# A helical minibinder on the loops of an archaeal cofactor biosynthesis protein

The surface covered by the binder was made mostly of loops, with short pieces of strand and helix at their edges. It combined a small, largely nonpolar patch with a border of charged and polar side chains. It belonged to a dinitrogenase iron-molybdenum cofactor biosynthesis domain-containing protein from Archaeoglobus fulgidus, and the binder was a helical protein of 92 residues. All structures and binding outcomes described here came from computational prediction, not from measurement.

Target sequence: MRVAMPILDQKDGLRVAPHFGKARRFYILDLESGKSSVVEIPEAEKGRGRMIAEILREKGVSVVVCRNIGEGALERLKEAGIEVRKTDKSNPDDAVEDLRV

Starting binder sequence: SDKDIESMLKQWIKSIEEEIKNNKKATKKQRKVYREILRAVKSILRKFRRKGAKAIKKDLKKLKKYVKKNKKYLNNEEEYVMYAEGILDDAN

Computed backbone of the complex, before any changes:
């Protein structure tokens, strides 16, 4: 199972970004292998939510963990077969741990 | 939605408060900029609660501009811009 989170690169490490659709990068973690990667999202004038959903689907992502997400992006993820889980955590490791419970 | 807007404003306030509390090395200018942003977001939350989402759109655009202008004083400029833009999207 692969989990994706929108991220910001802060001075003290990675943080879960406050908004899914505005994030420029996604952290992808394979829970079985423990391997992780970062995917950058290209600039887009229109259809950013659809573009993100397609990129994540191609990367084999099945779950998105995010703090805030717009209705349009939520629908695009659902159409791509990607489940959305909300978190109040800003630390990516803590956000993933909530998913395991 | 209105619930999402209030939630993001509260999250933003908490983030600024944590930065002020935890950044012991902040210069006098940096502290002033953070406190100004905090005051502005709190004011926007109060206005949102009284007058709704449409009433805060101009204030959010002005605050986003102030945040961008003061990037060199902020550790969190991208985060704060993202809050402002996310709330503006929900206000439409």
């Amino acid at each position: 199972m692969r989990v994706a989170m929108p991220i910001l690169d802060q001075k003290d490490g990675l943080r879960v970004a406050p908004h899914f659709g505005k994030a420029r990068r996604f952290y992808i973690l394979d829970l079985e292998s423990g391997k992780s990667s970062v995917v950058e999202i290209p600039e887009a004038e229109k259809g950013r939510g659809r573009m993100i959903a397609e990129i994540l689907r191609e990367k084999g992502v099945s779950v998105v963990v995010c703090r805030n997400i717009g209705e349009g992006a939520l629908e695009r993820l659902k159409e791509a077969g990607i489940e959305v889980r909300k978190t109040d955590k800003s630390n990516p490791d803590d956000a993933v741990e909530d998913l395991r419970v | 939605s209105d619930k999402d807007i209030e939630s993001m404003l509260k999250q933003w306030i908490k983030s600024i408060e944590e930065e002020i509390k935890n950044n012991k090395k902040a210069t006098k200018k940096q502290r002033k900029v953070y406190r100004e942003i905090l005051r502005a977001v709190k004011s926007i939350l109060r206005k949102f609660r009284r007058k709704g989402a449409k009433a805060i759109k101009k204030d959010l655009k002005k605050l986003k501009k102030y945040v961008k202008k003061n990037k060199k004083y902020l550790n969190n400029e991208e985060e704060y811009v993202m809050y402002a833009e996310g709330i503006l999207d929900d206000a439409n």

In the starting model, the binder's helix 4 lay across the target's L8, A17, P18, H19, K22 and A23, with binder M82 in the middle. Along the same helix, E79 and Y83 formed hydrogen bonds to the target's Q10 and R67 respectively, and D89 made a salt bridge with the target's K22. From helix 1, the binder's M8 and Q11 reached the target's N68.

Each step made one or two substitutions in the current lead, meaning the best design so far, and was judged against it.

## The binder's helix 4 and the loop before it

The first step, N75M in the loop preceding helix 4, was predicted to leave binding about the same. The asparagine had only grazed the target's Q10, whereas the longer methionine lay against the target's K11 and D12. Packing against such polar, flexible side chains may have been worth little by itself. The starting design remained the current lead.

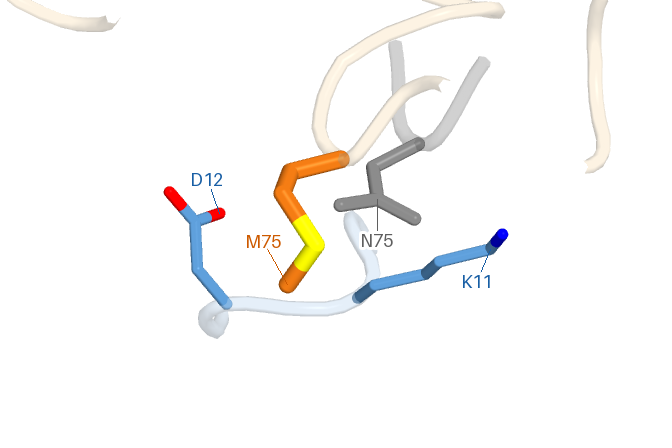
The binder's N75M substitution beside target K11 and D12, with the old side chain in gray, the new one in orange and target residues in blue. The close-ups each come from a single predicted structure, whose polar contacts are dashed; the text goes by what most predictions agree on, which may be fewer bonds.

The next step combined N75Q with M82H, and the pair was predicted to impair binding. The model no longer placed the binder with confidence, so no new contacts could be assigned. Binder M82 had touched the target's L8, A17, P18, H19, K22 and A23, and a rigid, polar ring would plausibly fit there less well than a pliable methionine. This step could not separate the two substitutions, however, and neither was kept.

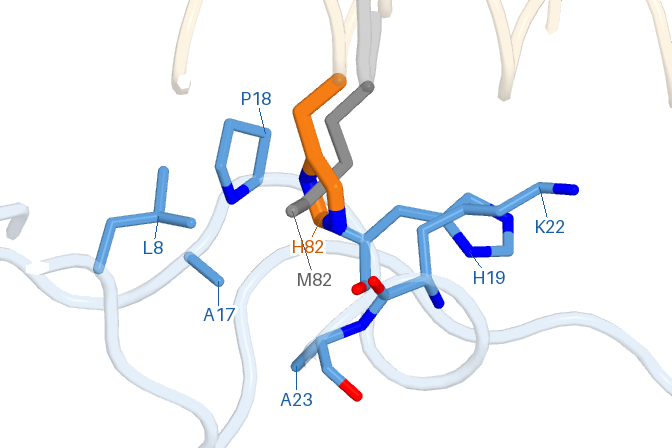
The binder's M82H substitution, with target L8, A17, P18, H19, K22 and A23.

E85M, farther along helix 4, was predicted to impair binding severely. The glutamate had rested against the target's K22, and with methionine in its place there was no reliable bound arrangement. Although the original contact was packing and not a salt bridge, a negative charge near that lysine may have mattered.

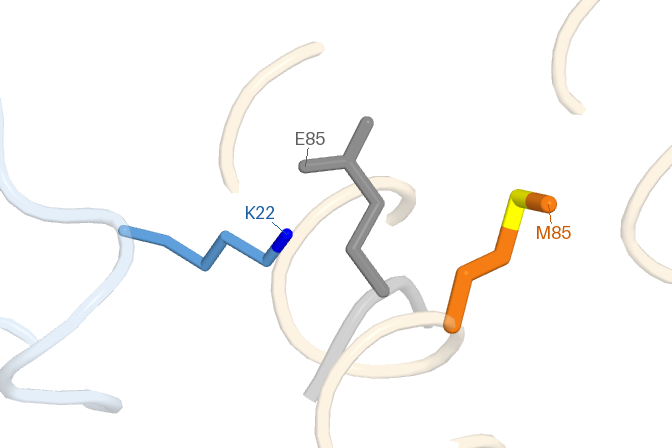
The binder's E85M substitution beside target K22.

At the same position, E85R was also predicted to impair binding, again leaving the binder's placement uncertain. Both replacements removed an acid from beside the target's K22, which suggested a shared cause. That did not explain why neutral methionine fared worse than positively charged arginine. The binder kept E85.

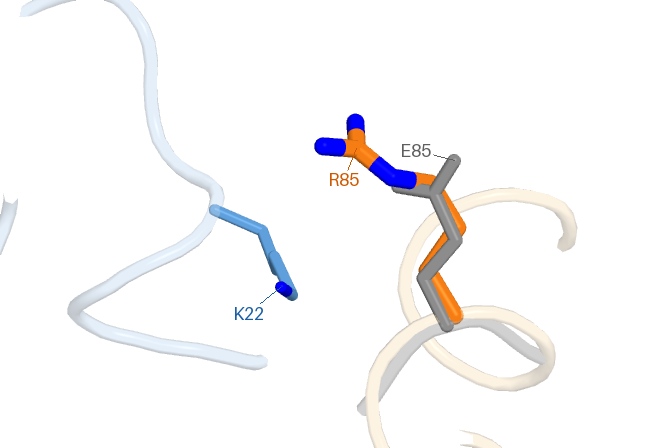
The binder's E85R substitution beside target K22.

## Around the target's K11, P18 and H19

N75M was then paired with Y83F, and together they were predicted to improve binding. Binder M75 packed against the target's K11 and D12, and its backbone formed a hydrogen bond with the backbone of that lysine. On helix 4, F83 retained the tyrosine's packing on target P18 but, lacking a hydroxyl, gave up the hydrogen bond to target R67. Elsewhere, binder E19 gained a salt bridge with target R15, binder N76 settled against target Q10 and R15, and binder E79 lost a hydrogen bond to target Q10.

Since N75M alone had made little difference, the gain probably depended on Y83F, either by itself or in combination. Removing the hydroxyl may have let the surfaces settle together differently. The double variant became the current lead.

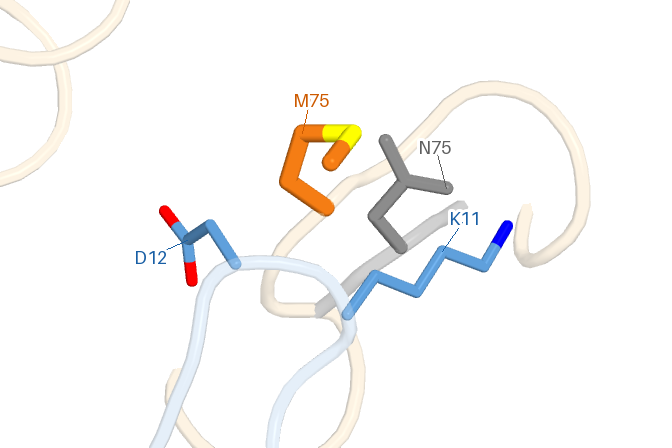
The binder's N75M substitution, made together with Y83F, beside target K11 and D12.

For L74Y, in the same binder loop, the prediction was impaired binding. The leucine's backbone had made a hydrogen bond to the target's K11, while the tyrosine made no consistent contact with the target. Binder M75 also lost its backbone hydrogen bond to that lysine, and binder N76 came away from target R15. The bulky ring may have displaced the loop, and easing a like-charge approach between binder D4 and target E71 did not compensate. L74 was retained.

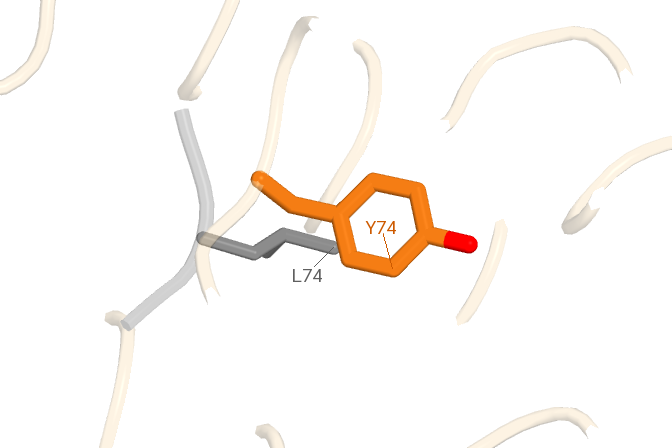
The binder's L74Y substitution, with no target residue near enough to be drawn.

The substitution G86A, in helix 4, was predicted to improve binding greatly. Glycine had scarcely reached the target's H19 and K22, and the added methyl group packed against both. Alanine also favors a helix more than glycine does, so it probably both filled a small gap and steadied the main binding helix. The like-charge approach between binder D4 and target E71 disappeared here too. This design became the current lead.

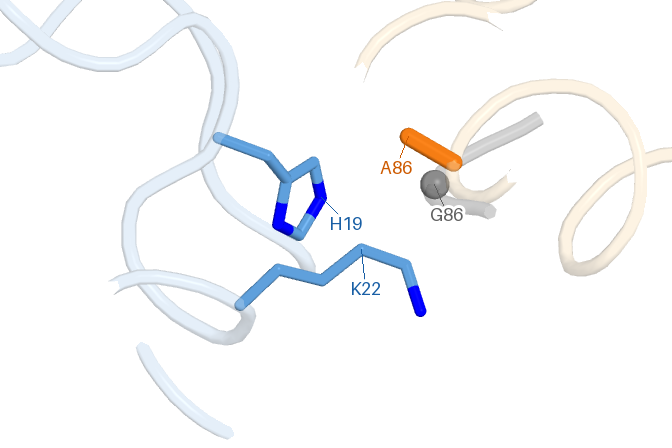
The binder's G86A substitution beside target H19 and K22.

## The polar border at the target's Q10, R15 and R67

Near the start of helix 4, E79Y was predicted to impair binding. In the current lead, this glutamate formed salt bridges with the target's R15 and R67, packed on its P18 and made a backbone hydrogen bond to its Q10. Tyrosine packed against target L8, R15 and P18 and hydrogen bonded to target R67, but a neutral ring could not supply the salt bridges. The neighboring binder residues K72, N76 and E77 lost contacts as well. The extra packing seemed a poor exchange for a well-placed charge between arginines, and E79 stayed.

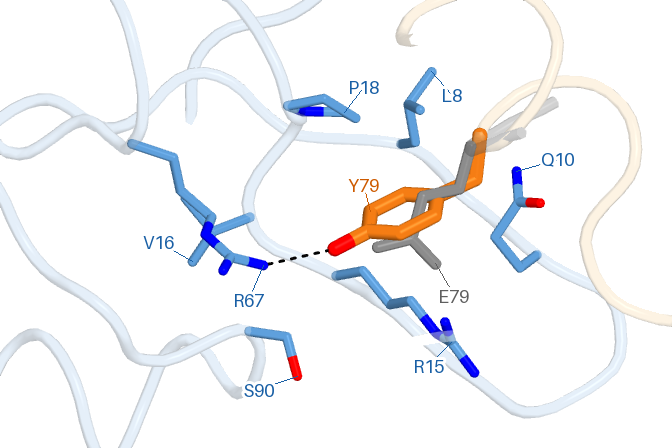
The binder's E79Y substitution, with nearby target residues including L8, Q10, R15, P18 and R67.

On helix 1, Q11K was predicted to impair binding. Like the glutamine, the lysine formed a hydrogen bond to the target's N68, and it added packing on that residue and a hydrogen bond to the backbone of target R67. These local gains did not account for the result. Possible costs were the new positive charge near an arginine and the loss of packing between binder A86 and target K22. The substitution was discarded.

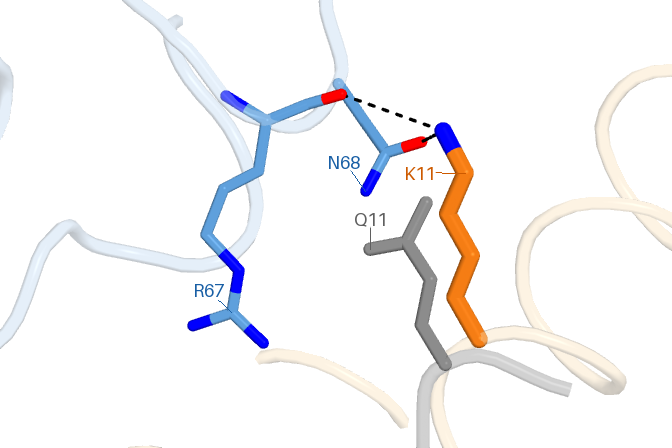
The binder's Q11K substitution beside target R67 and N68.

L74Y was tried again, now with A86 present, and was once more predicted to impair binding. The tyrosine found no stable contact, and the hydrogen bonds from the backbones of binder residues 72, 74 and 75 to target K11 were lost. Binder N76 also left target Q10, although binder E79 gained packing on target L8. The repeat supported the inference that a large ring here disturbed the loop, and the leucine stayed.

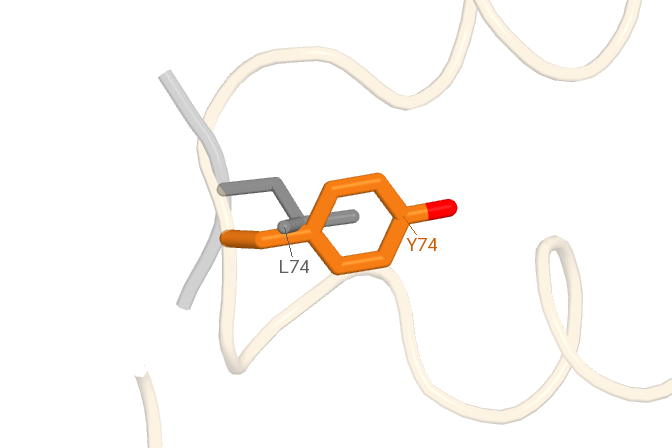
The binder's L74Y substitution in the design carrying A86, with no target residue within drawing range.

A step combining N76L in the loop with D89E in helix 4 was predicted to have little effect on binding. Leucine packed on the target's Q10 and R15 as asparagine had, and glutamate preserved the salt bridge to the target's K22. Elsewhere, binder E19 lost its salt bridge with target R15, and the backbones of binder K72 and E77 lost hydrogen bonds. Both positions appeared tolerant, though opposing effects could have canceled. Neither substitution was carried forward.

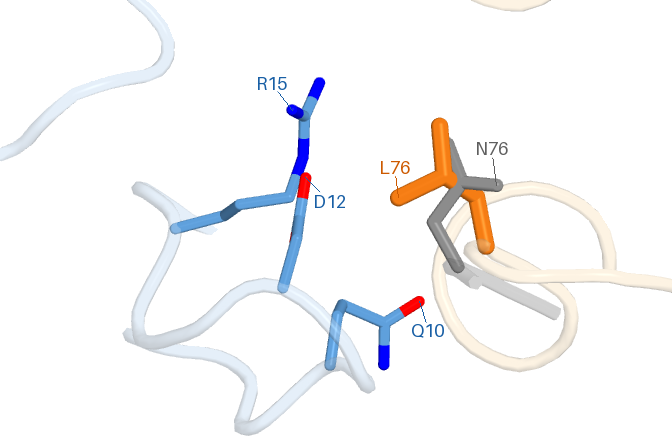
The binder's N76L substitution, made together with D89E, beside target Q10, D12 and R15.

Shortening an acid on helix 1 with E19D was predicted to improve binding. The glutamate had paired with the target's R15 but also lay close to the target's negatively charged D12. Aspartate, shorter by a methylene group, kept the salt bridge without that close approach, which probably reduced repulsion. The binder's Q11 and S15 also gained hydrogen bonds to target R67, and its F83 packed against the same arginine, while its K72 lost a backbone hydrogen bond to target K11. This variant became the current lead.

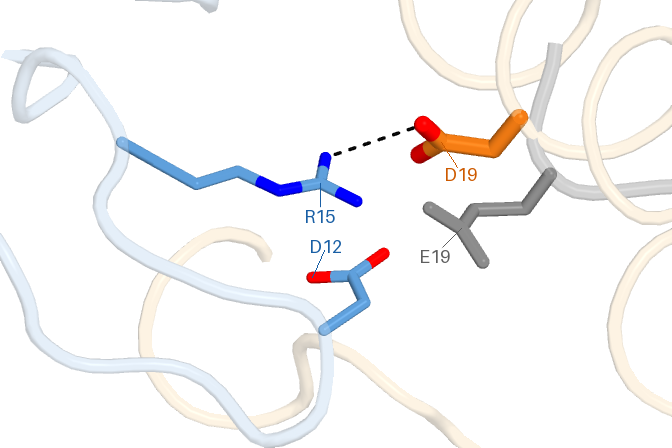
The binder's E19D substitution beside target D12 and R15.

The same shortening on helix 4, E79D, was predicted to impair binding. Aspartate retained the glutamate's contacts with the target's Q10, R15, P18 and R67, so these offered no direct explanation. However, binder S15 lost its hydrogen bond to target R67, and binder D19 came close to target D12. The shorter side chain may have reached the arginines only by shifting the interface. Taken with E79Y, this suggested that both charge and length mattered, and the glutamate was kept.

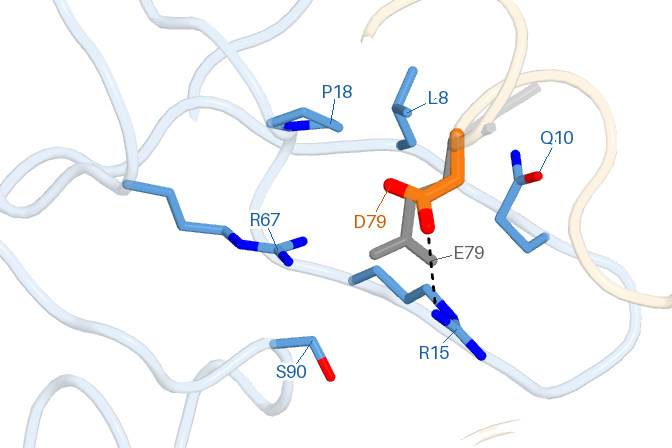
The binder's E79D substitution, with nearby target residues including Q10, R15, P18 and R67.

## The target's L8 to D12 stretch and the neighboring patch

In the binder's loop, M75Q was predicted to leave binding essentially unchanged. Glutamine kept the backbone hydrogen bond with the target's K11 and the packing on its D12, losing only the packing on the lysine. The backbone therefore seemed to matter more here than the side chain. The current lead kept M75.

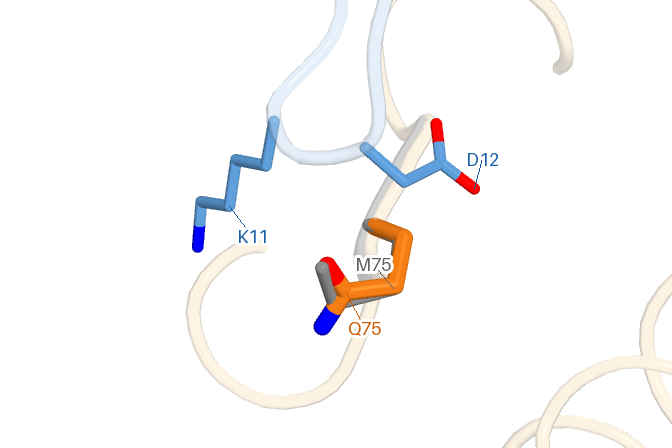
The binder's M75Q substitution beside target K11 and D12.

With M82D, in the middle of helix 4, the prediction was impaired binding. Methionine had spanned the target's L8, A17, P18, H19 and K22, whereas aspartate reached only P18. A short, charged side chain probably left the patch poorly covered and was costly to remove from water. Since glutamine had been tolerated at binder position 75, albeit in a later design, histidine also looked the likelier cause of the earlier result for N75Q with M82H. M82 remained.

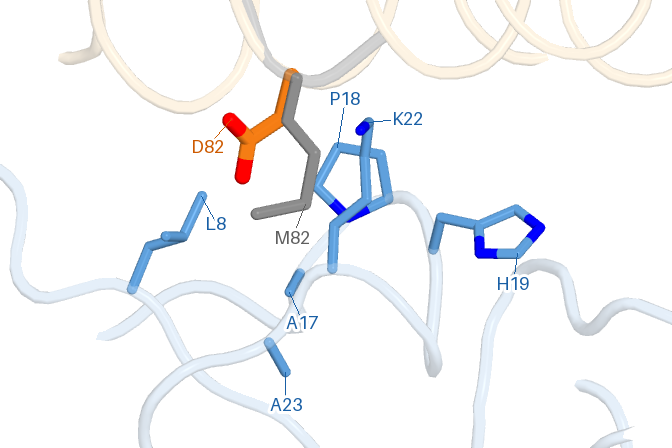
The binder's M82D substitution, with target L8, A17, P18, H19, K22 and A23.

E78N, near the start of helix 4, was predicted to impair binding. The glutamate had hydrogen bonded to the target's Q10 through both backbone and side chain, but asparagine only brushed the target's L8, D9 and Q10. Binder E79 also lost its backbone hydrogen bond to target Q10, and binder Q11 its bond to target R67. The shorter, neutral side chain apparently could not hold this end of the helix in place, and it was not adopted.

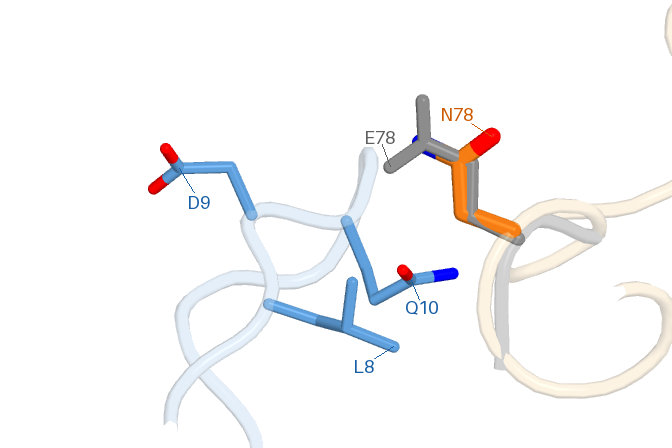
The binder's E78N substitution beside target L8, D9 and Q10.

## The whole interface

The best design overall carried E19D, N75M, Y83F and G86A. It was predicted to bind far better than the starting design, and its interface was modelled with confidence.

Final binder sequence: SDKDIESMLKQWIKSIEEDIKNNKKATKKQRKVYREILRAVKSILRKFRRKGAKAIKKDLKKLKKYVKKNKKYLMNEEEYVMFAEAILDDAN

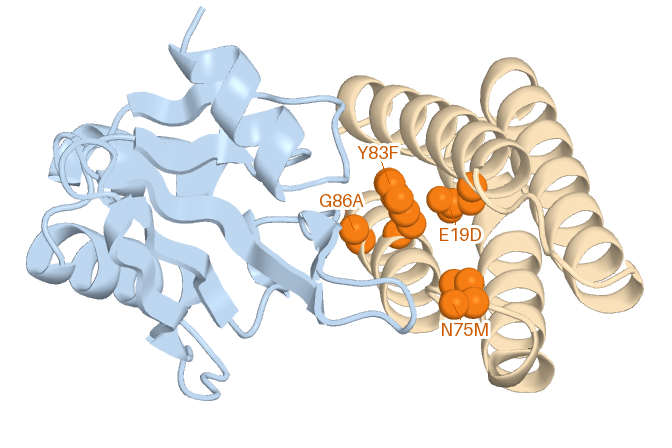
The final complex, with the target in pale blue, the binder in pale orange and the side chains that differ from the start as orange spheres.

The predictions favored a helix with a nonpolar center and acidic flanks. At the center, the binder's flexible M82 covered the patch around target P18, F83 lay against target P18 and R67, and the small A86 fitted against target H19 and K22. On the flanks, binder E78 held target Q10, E79 bridged target R15 and R67, and E85 and D89 faced target K22. On helix 1, the models favored a short acid at binder position 19, pairing with target R15 while avoiding target D12, and neutral glutamine at position 11 beside target R67 and N68.

The binder's loop contributed largely through backbone hydrogen bonding to target K11, and its positions 75 and 76 seemed tolerant. The predictions argued against a bulky ring at binder position 74, a short charged residue at 82, glycine at 86, lysine at 11, and shortening or neutralizing replacements of the glutamates at 78 and 79. They argued most strongly against giving up the binder's E85 beside the target's K22.